# Side-chain replacements in a minibinder against Leuconostoc YxjI

The starting design was a 63-residue helical minibinder that lay across strands and loops of its target, YxjI from Leuconostoc.

Target sequence: MTKYYLRQRHSVDDGVNIVFDENFQASYLVSGRSGKKNDEIHVQDMSGAVLVRIQQTSFGMLPRFILKYRGHVVGSISLTFGHLGDIVYVRHLNWLISGNFIAGRYFITHNTKKLLSVKPDVRPDGIYNKLTITFDTQTPVHIAIAALLDIWGTKSNPLIKLKWLPGQGNQYELTS

Starting design: DKIKKYVKKVFKALIKAFEENGLDDNAKKLKKARDKLIKNGAKDSVILDVLVDFSEALDDALQ

Predicted structure:
């Protein structure tokens, strides 16, 4: 298992967020923003080559995203399921993301196998998302998803504000 | 098991949302899809993929 540390985003979406390895050496760069249609998050290697792009493809009640790895579409995310129990499905990859996105504690699974776990790690210089990756073949994609969920997990967005679903009520008022 | 309970809630909620917004054809299609998925013992990933399709269709219709 390989560990990476992504600093929780600051209050402004500016600059580059460095992704550290388990020895706290820079391994990837995360840049960009998410919140409006056509906003992009990028994951780059240390040479500046863009390995992953997450493009937001919709604005409205149901944020939607396309994931590109090395220039190829590998999956998509619709945050429709988040307000119903912190579950996100990554289409085409068939990854299930589950946990508490507001607390920054969640897992990615594929066919019941855990691919990624994320938890907060409090350090003297700030709070990090600690990523524990089981298989390193798609590490940049895991980093990109963690960056996306770091942005969206704390927002009061349509996933939390959807009130048309019966039996759910105002769940965010009770748990978030 | 947690996924199975979640999926049942989402089907019920989406069907009701389609009906309440006058999208009866979508509600009928979703009910048929649910019944077919149950009859065939579909995997969770297949069920979740269908639910994403209908959720996006509802969002598109409400835009």
């Amino acid at each position: 298992m390989t560990k990476y540390y992504l600093r929780q985003r600051h209050s402004v979406d500016d600059g580059v967020n460095i992704v550290f390895d388990e020895n706290f050496q820079a391994s990837y760069l995360v840049s960009g923003r998410s919140g409006k249609k056509n906003d992009e998050i990028h994951v780059q290697d240390m040479s500046g080559a863009v390995l992953v792009r997450i493009q937001q493809t919709s604005f409205g009640m149901l944020p939607r995203f396309i994931l590109k790895y090395r220039g190829h579409v590998v999956g998509s995310i619709s945050l429709t399921f988040g307000h119903l129990g912190d579950i996100v499905y990554v289409r085409h990859l068939n990854w299930l993301i589950s946990g508490n996105f507001i607390a920054g504690r969640y897992f990615i699974t594929h066919n019941t196998k855990k691919l990624l776990s994320v938890k907060p790690d409090v350090r003297p210089d700030g709070i990090y998302n600690k990523l524990t990756i089981t298989f390193d073949t798609q590490t940049p994609v895991h980093i990109a998803i963690a960056a996306l969920l770091d942005i969206w997990g704390t927002k009061s967005n349509p996933l939390i504000k959807l009130k048309w679903l019966p039996g759910q009520g105002n769940q965010y008022e009770l748990t978030s | 098991d947690k996924i199975k309970k979640y999926v049942k809630k989402v089907f019920k909620a989406l069907i009701k949302a389609f009906e309440e917004n006058g999208l009866d054809d979508n509600a009928k299609k979703l009910k048929k899809a649910r019944d077919k998925l149950i009859k065939n013992g579909a995997k969770d990933s297949v069920i979740l993929d269908v639910l994403v399709d209908f959720s996006e269709a509802l969002d598109d219709a409400l835009q």

Helix 1 set Y6 and V10 against target F81 and L84. Helix 3 rested S45 and L48 on target Y89, while its acidic D49, D53, E56, D59 and D60 paired with target R91 or R64. All structures and outcomes here reflect a model's predictions rather than laboratory measurements.

## K9→Q

In the K9→Q mutant, predicted binding was about as strong as in the starting design. Neither side chain at this helix 1 position touched the target steadily. Binder L14, A17 and L58 lost contact with target W164 at no apparent cost. The replacement was not kept.

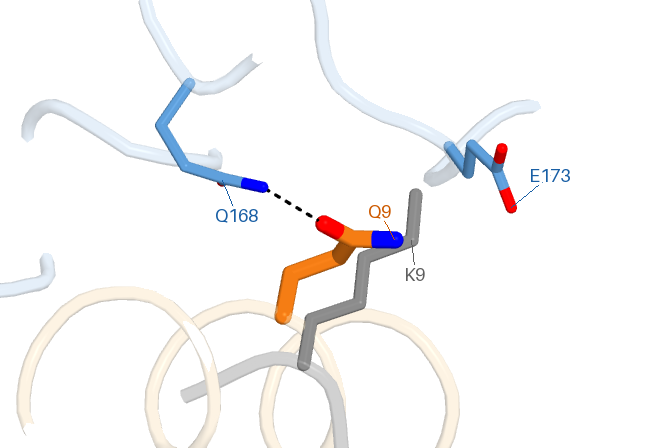
K9→Q with target Q168 and E173; the old side chain is gray, the new one orange and target residues blue. In every panel, a dashed line is a polar contact in that particular model; only those that persist from model to model count as bonds in the text.

## L48→M

The computed affinity of the L48→M mutant came out ahead of the starting design's. On helix 3, leucine had rested on target Y89. Methionine kept that contact and added target L96, suggesting that a longer, flexible chain suited this hydrophobic patch. The replacement was carried forward.

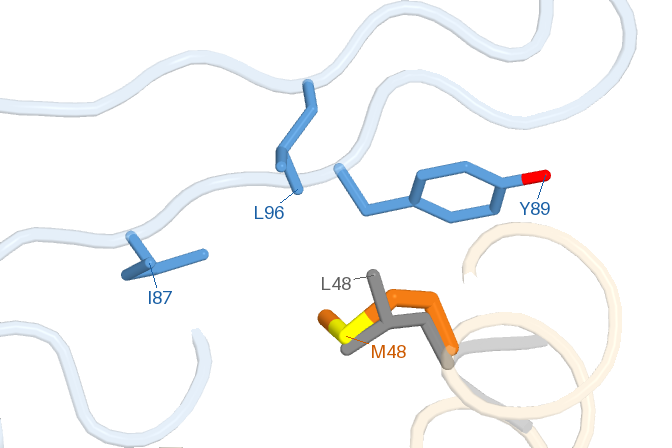
L48→M with target I87, Y89 and L96.

## V52→F

V52→F weakened predicted binding relative to the best design so far and was dropped. Valine had sat against target R91 from the middle of helix 3. The mutant could not be placed reliably, so contacts do not explain the loss.

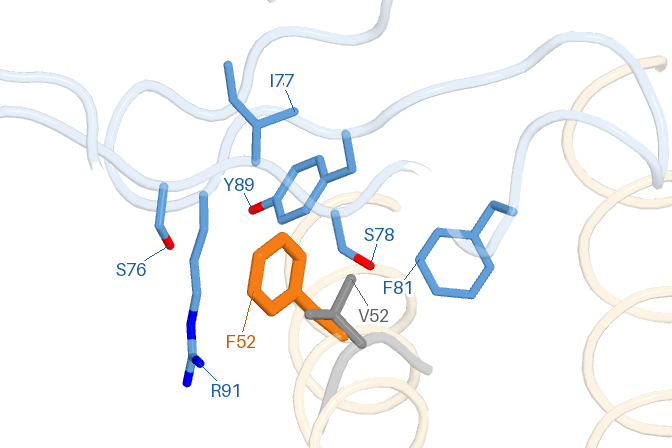
V52→F with target S78, Y89 and R91.

## A13→L, V52→F and S55→Q

Calculations indicated that A13→L, V52→F and S55→Q together strongly disfavored complex formation. Binder A13 had lacked a steady partner, while V52 had touched target R91 and S55 target T80. No dependable binding arrangement emerged to show each replacement's part, and none was kept.

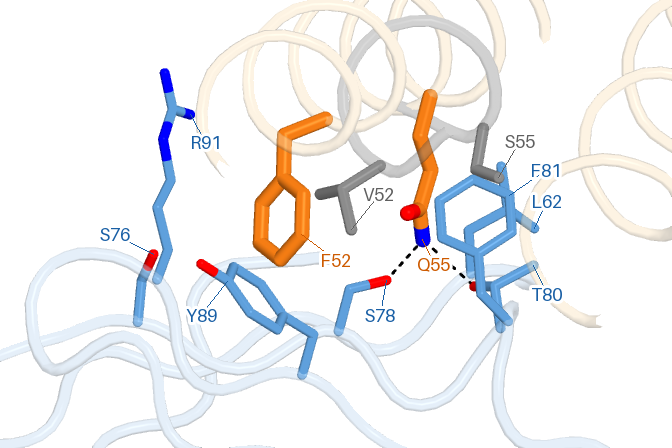
V52→F and S55→Q with target L62, T80 and R91.

## K16→R, D49→F and E56→K

K16→R, D49→F and E56→K were predicted to make a far looser binder, and were dropped. Binder K16 had no steady contact, but D49 and E56 had both formed salt bridges with target R91. The mutant's placement was uncertain, though removing one negative charge and reversing another plausibly cost attraction to the target's arginines.

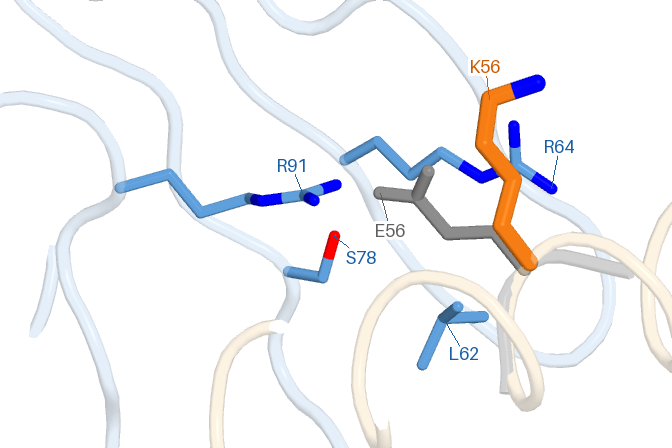
E56→K, laid onto the earlier design's pose, with target R64, S78 and R91.

## Y6→F

For Y6→F, predicted affinity showed no real departure from the best design so far. Phenylalanine kept tyrosine's contacts with target F81, L84 and I87 and added G85, suggesting that the hydroxyl was dispensable. Tyrosine stayed.

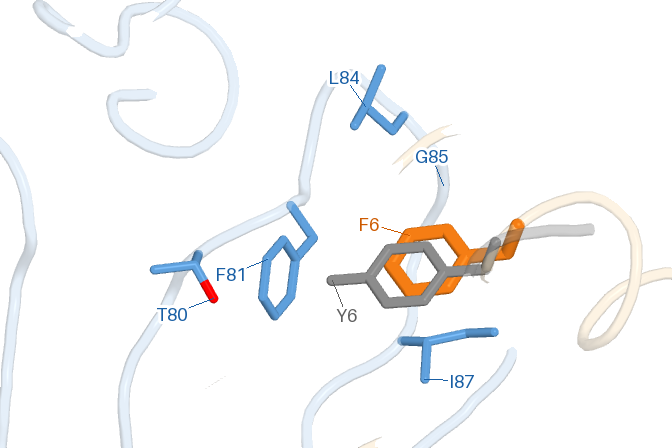
Y6→F with target F81, L84, G85 and I87.

## Y6→F, V10→Q and S45→Y

With Y6→F, V10→Q and S45→Y, modelled binding was stronger, and all three were carried forward. Binder F6 now met target T80 and I87, while Y45 lay on target Y89 and N94 without serine's backbone hydrogen bond. Binder Q10 only grazed target T80 and F81, valine's former partner, and binder A13 and A17 picked up that ring. Helix 1 may have fitted this loop better, but no single replacement could be credited.

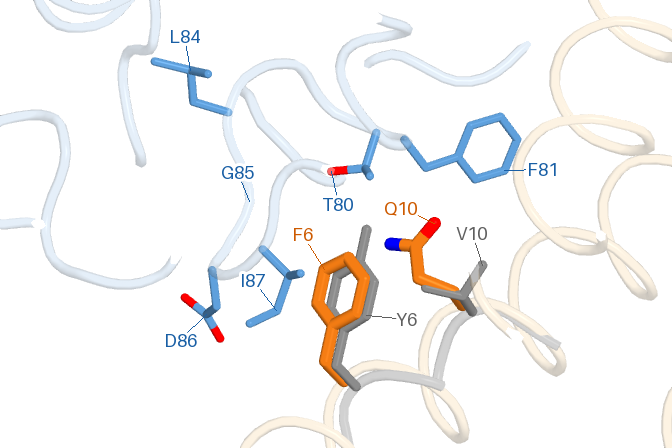
Y6→F and V10→Q with target T80, F81 and I87.

## I47→V, M48→F and V52→F

The predicted affinity of the I47→V, M48→F and V52→F mutant fell far behind the best design so far. Position 47 stayed off the interface, F48 kept methionine's partners, and F52 reached beyond target R91 to I77, S78 and Y89. Binder D49 lost target Y89, perhaps crowded by the new rings. None was kept.

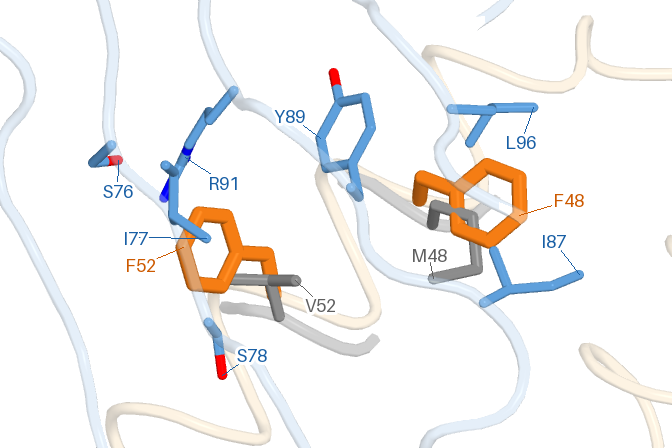
V52→F and M48→F with target Y89, R91 and L96.

## V52→F with F6, Q10 and Y45 in place

V52→F alone greatly weakened modelled binding and was again dropped. The ring spread over target S76, I77, S78, Y89 and R91, but binder M48 lost target I87 and binder D49 lost target Y89. Its broader contact seemingly came at its neighbors' expense.

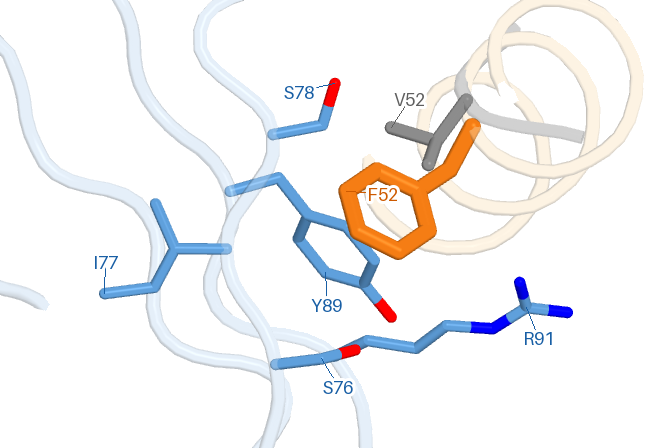
V52→F with target S76, I77, S78, Y89 and R91.

## I3→V

Calculations indicated that I3→V was about neutral toward complex formation. Near the start of helix 1, isoleucine had only brushed target I87 and L96, and valine brushed I87 alone. Such light contact probably contributed little. Isoleucine stayed.

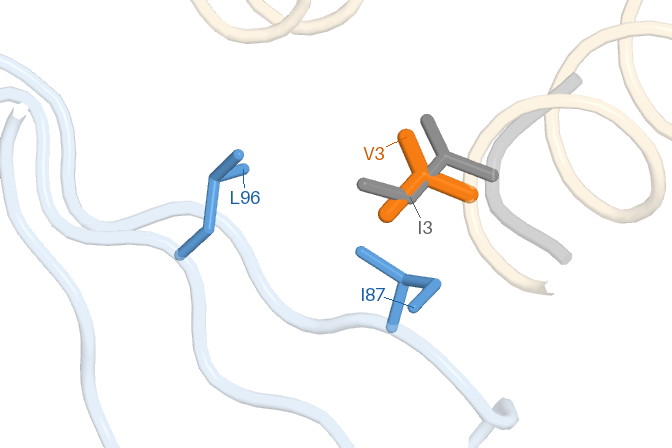
I3→V with target I87 and L96.

## K9→R, V52→F and E56→I

K9→R, V52→F and E56→I gave a much looser binder in the predictions, and were dropped. Binder R9 gained a salt bridge with target D86, and F52 covered target I77, S78, Y89 and R91. Isoleucine still touched target R64 but could not reproduce glutamate's salt bridge to R91 or hydrogen bond to S78, which may have added to the ring's cost.

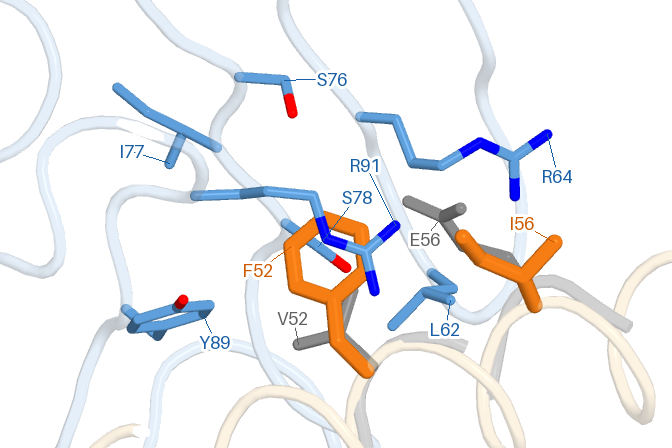
V52→F and E56→I with target R64, S78 and R91.

## D1→S, M48→F and V52→F

For D1→S, M48→F and V52→F, computed affinity declined steeply from the best design so far. Position 1 had no steady contact either way. Both rings lay against target Y89, and binder E56 lost its backbone hydrogen bond to target R64, consistent with added bulk shifting helix 3. None was kept.

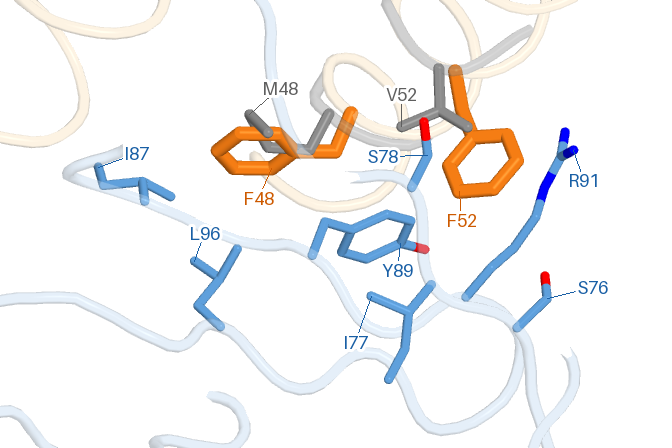
V52→F and M48→F with target S78, I87, Y89 and R91.

## K9→R, V52→F and S55→Q

In the K9→R, V52→F and S55→Q mutant, predicted binding was far stronger, and all three were carried forward. Binder R9 formed a salt bridge with target D86 that lysine had lacked. Q55 kept serine's contact with target L62, added T80 and hydrogen-bonded to the backbone of target L79. F52 lay on target S78, T80, Y89 and R91, no longer touching I77 as in earlier mutants.

The new polar contacts may have seated the ring more favorably. Each had accompanied F52 in a mutant that fared badly, however, so the gain appeared to depend on the combination and its background.

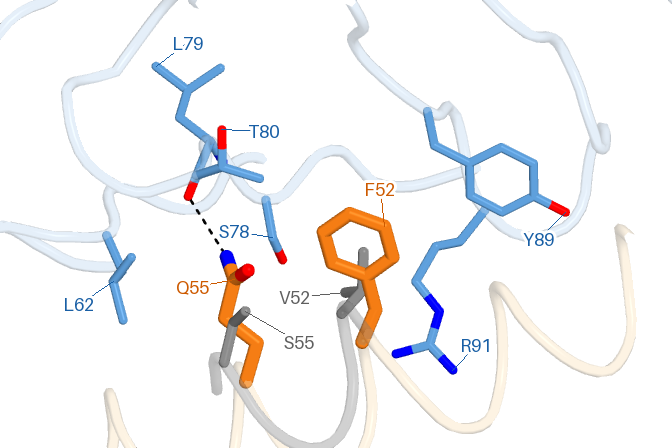
V52→F and S55→Q with target L62, L79, T80 and Y89.

## V7→Q, D44→N and E56→I

The computed affinity of the V7→Q, D44→N and E56→I mutant came out far behind, and none was kept. Position 7 had no steady contact, and N44 newly grazed target L96. Isoleucine gave up glutamate's salt bridges with target R64 and R91 and its hydrogen bond to S78. That seemed the likeliest cause, although E56→I was never tried alone.

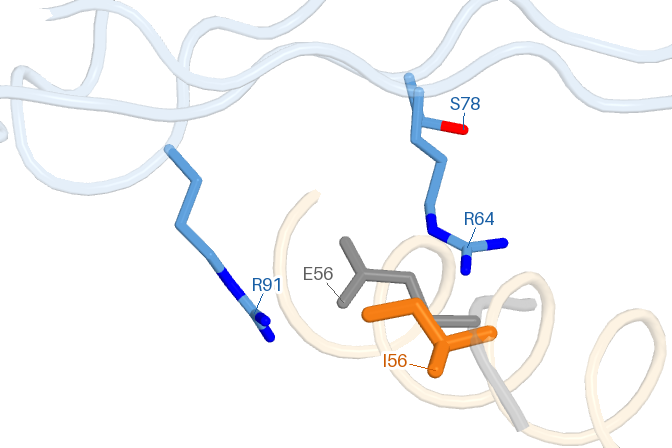
E56→I with target R64, S78 and R91.

## K2→M

K2→M sharply weakened predicted binding and was dropped. This helix 1 lysine had only skimmed target D86, I87, S98 and G99, and methionine skimmed L96 and S98. Losing a positive charge near target D86 may have mattered, and binder E56 lost its hydrogen bond to target S78, but the contacts explain so large a drop poorly.

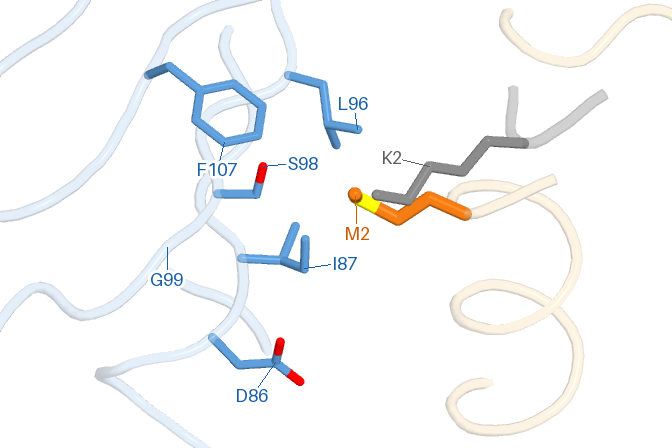
K2→M with target D86, L96 and S98.

## K2→A, F52→Y and D53→L

Calculations indicated that K2→A, F52→Y and D53→L strongly disfavored complex formation. They removed the lysine near target D86, added a hydroxyl to an interface ring and took away an acid paired with target R91. Any could have contributed, and the mutant had no reliable placement to distinguish them. None was kept.

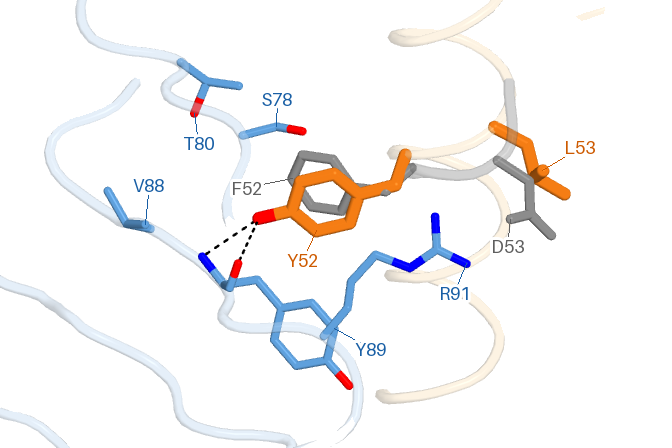
F52→Y and D53→L with target T80, Y89 and R91.

## Y45→F

Y45→F was predicted to make a far looser binder than the best design so far. Tyrosine had lightly touched target Y89 and N94, whereas phenylalanine settled on N94. Binder Q10 and F52 both lost target T80, hinting at a wider shift, but no contact showed why the hydroxyl mattered. Tyrosine stayed.

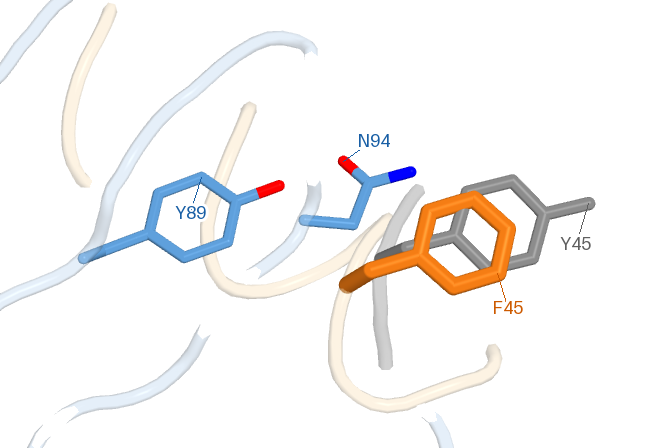
Y45→F with target Y89 and N94.

## The final design

The best design overall carried Y6→F, K9→R, V10→Q, S45→Y, L48→M, V52→F and S55→Q. It was predicted to bind far better than the start, with a confidently modelled interface.

Final design: DKIKKFVKRQFKALIKAFEENGLDDNAKKLKKARDKLIKNGAKDYVIMDVLFDFQEALDDALQ

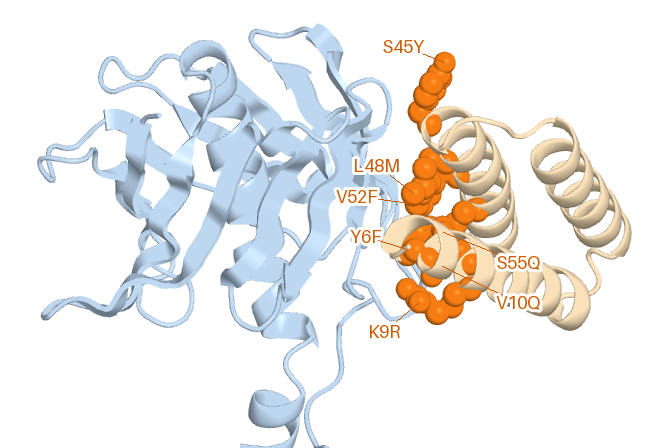
The final complex, with the target pale blue, the binder pale orange and side chains that differ from the start as orange spheres.

## What YxjI wants from a binder

The predictions favored an acidic face on helix 3, with D49, D53 and E56 meeting target R91, and E56, D59 and D60 meeting target R64. Beside it they favored flexible M48 on target Y89. F52 against the target's strands was favored only in company with both Q55, bonded to the target L79 backbone, and R9, paired with target D86. Helix 1 supplied an aromatic ring at position 6 for target T80 and I87, and nonpolar A13, L14 and A17 for target F81.

The predictions disfavored F52 without both partners, and every combination that replaced D49, D53 or E56 or put rings at both 48 and 52. They also favored retaining binder K2 and Y45, whose faint contacts understated the cost of replacing them.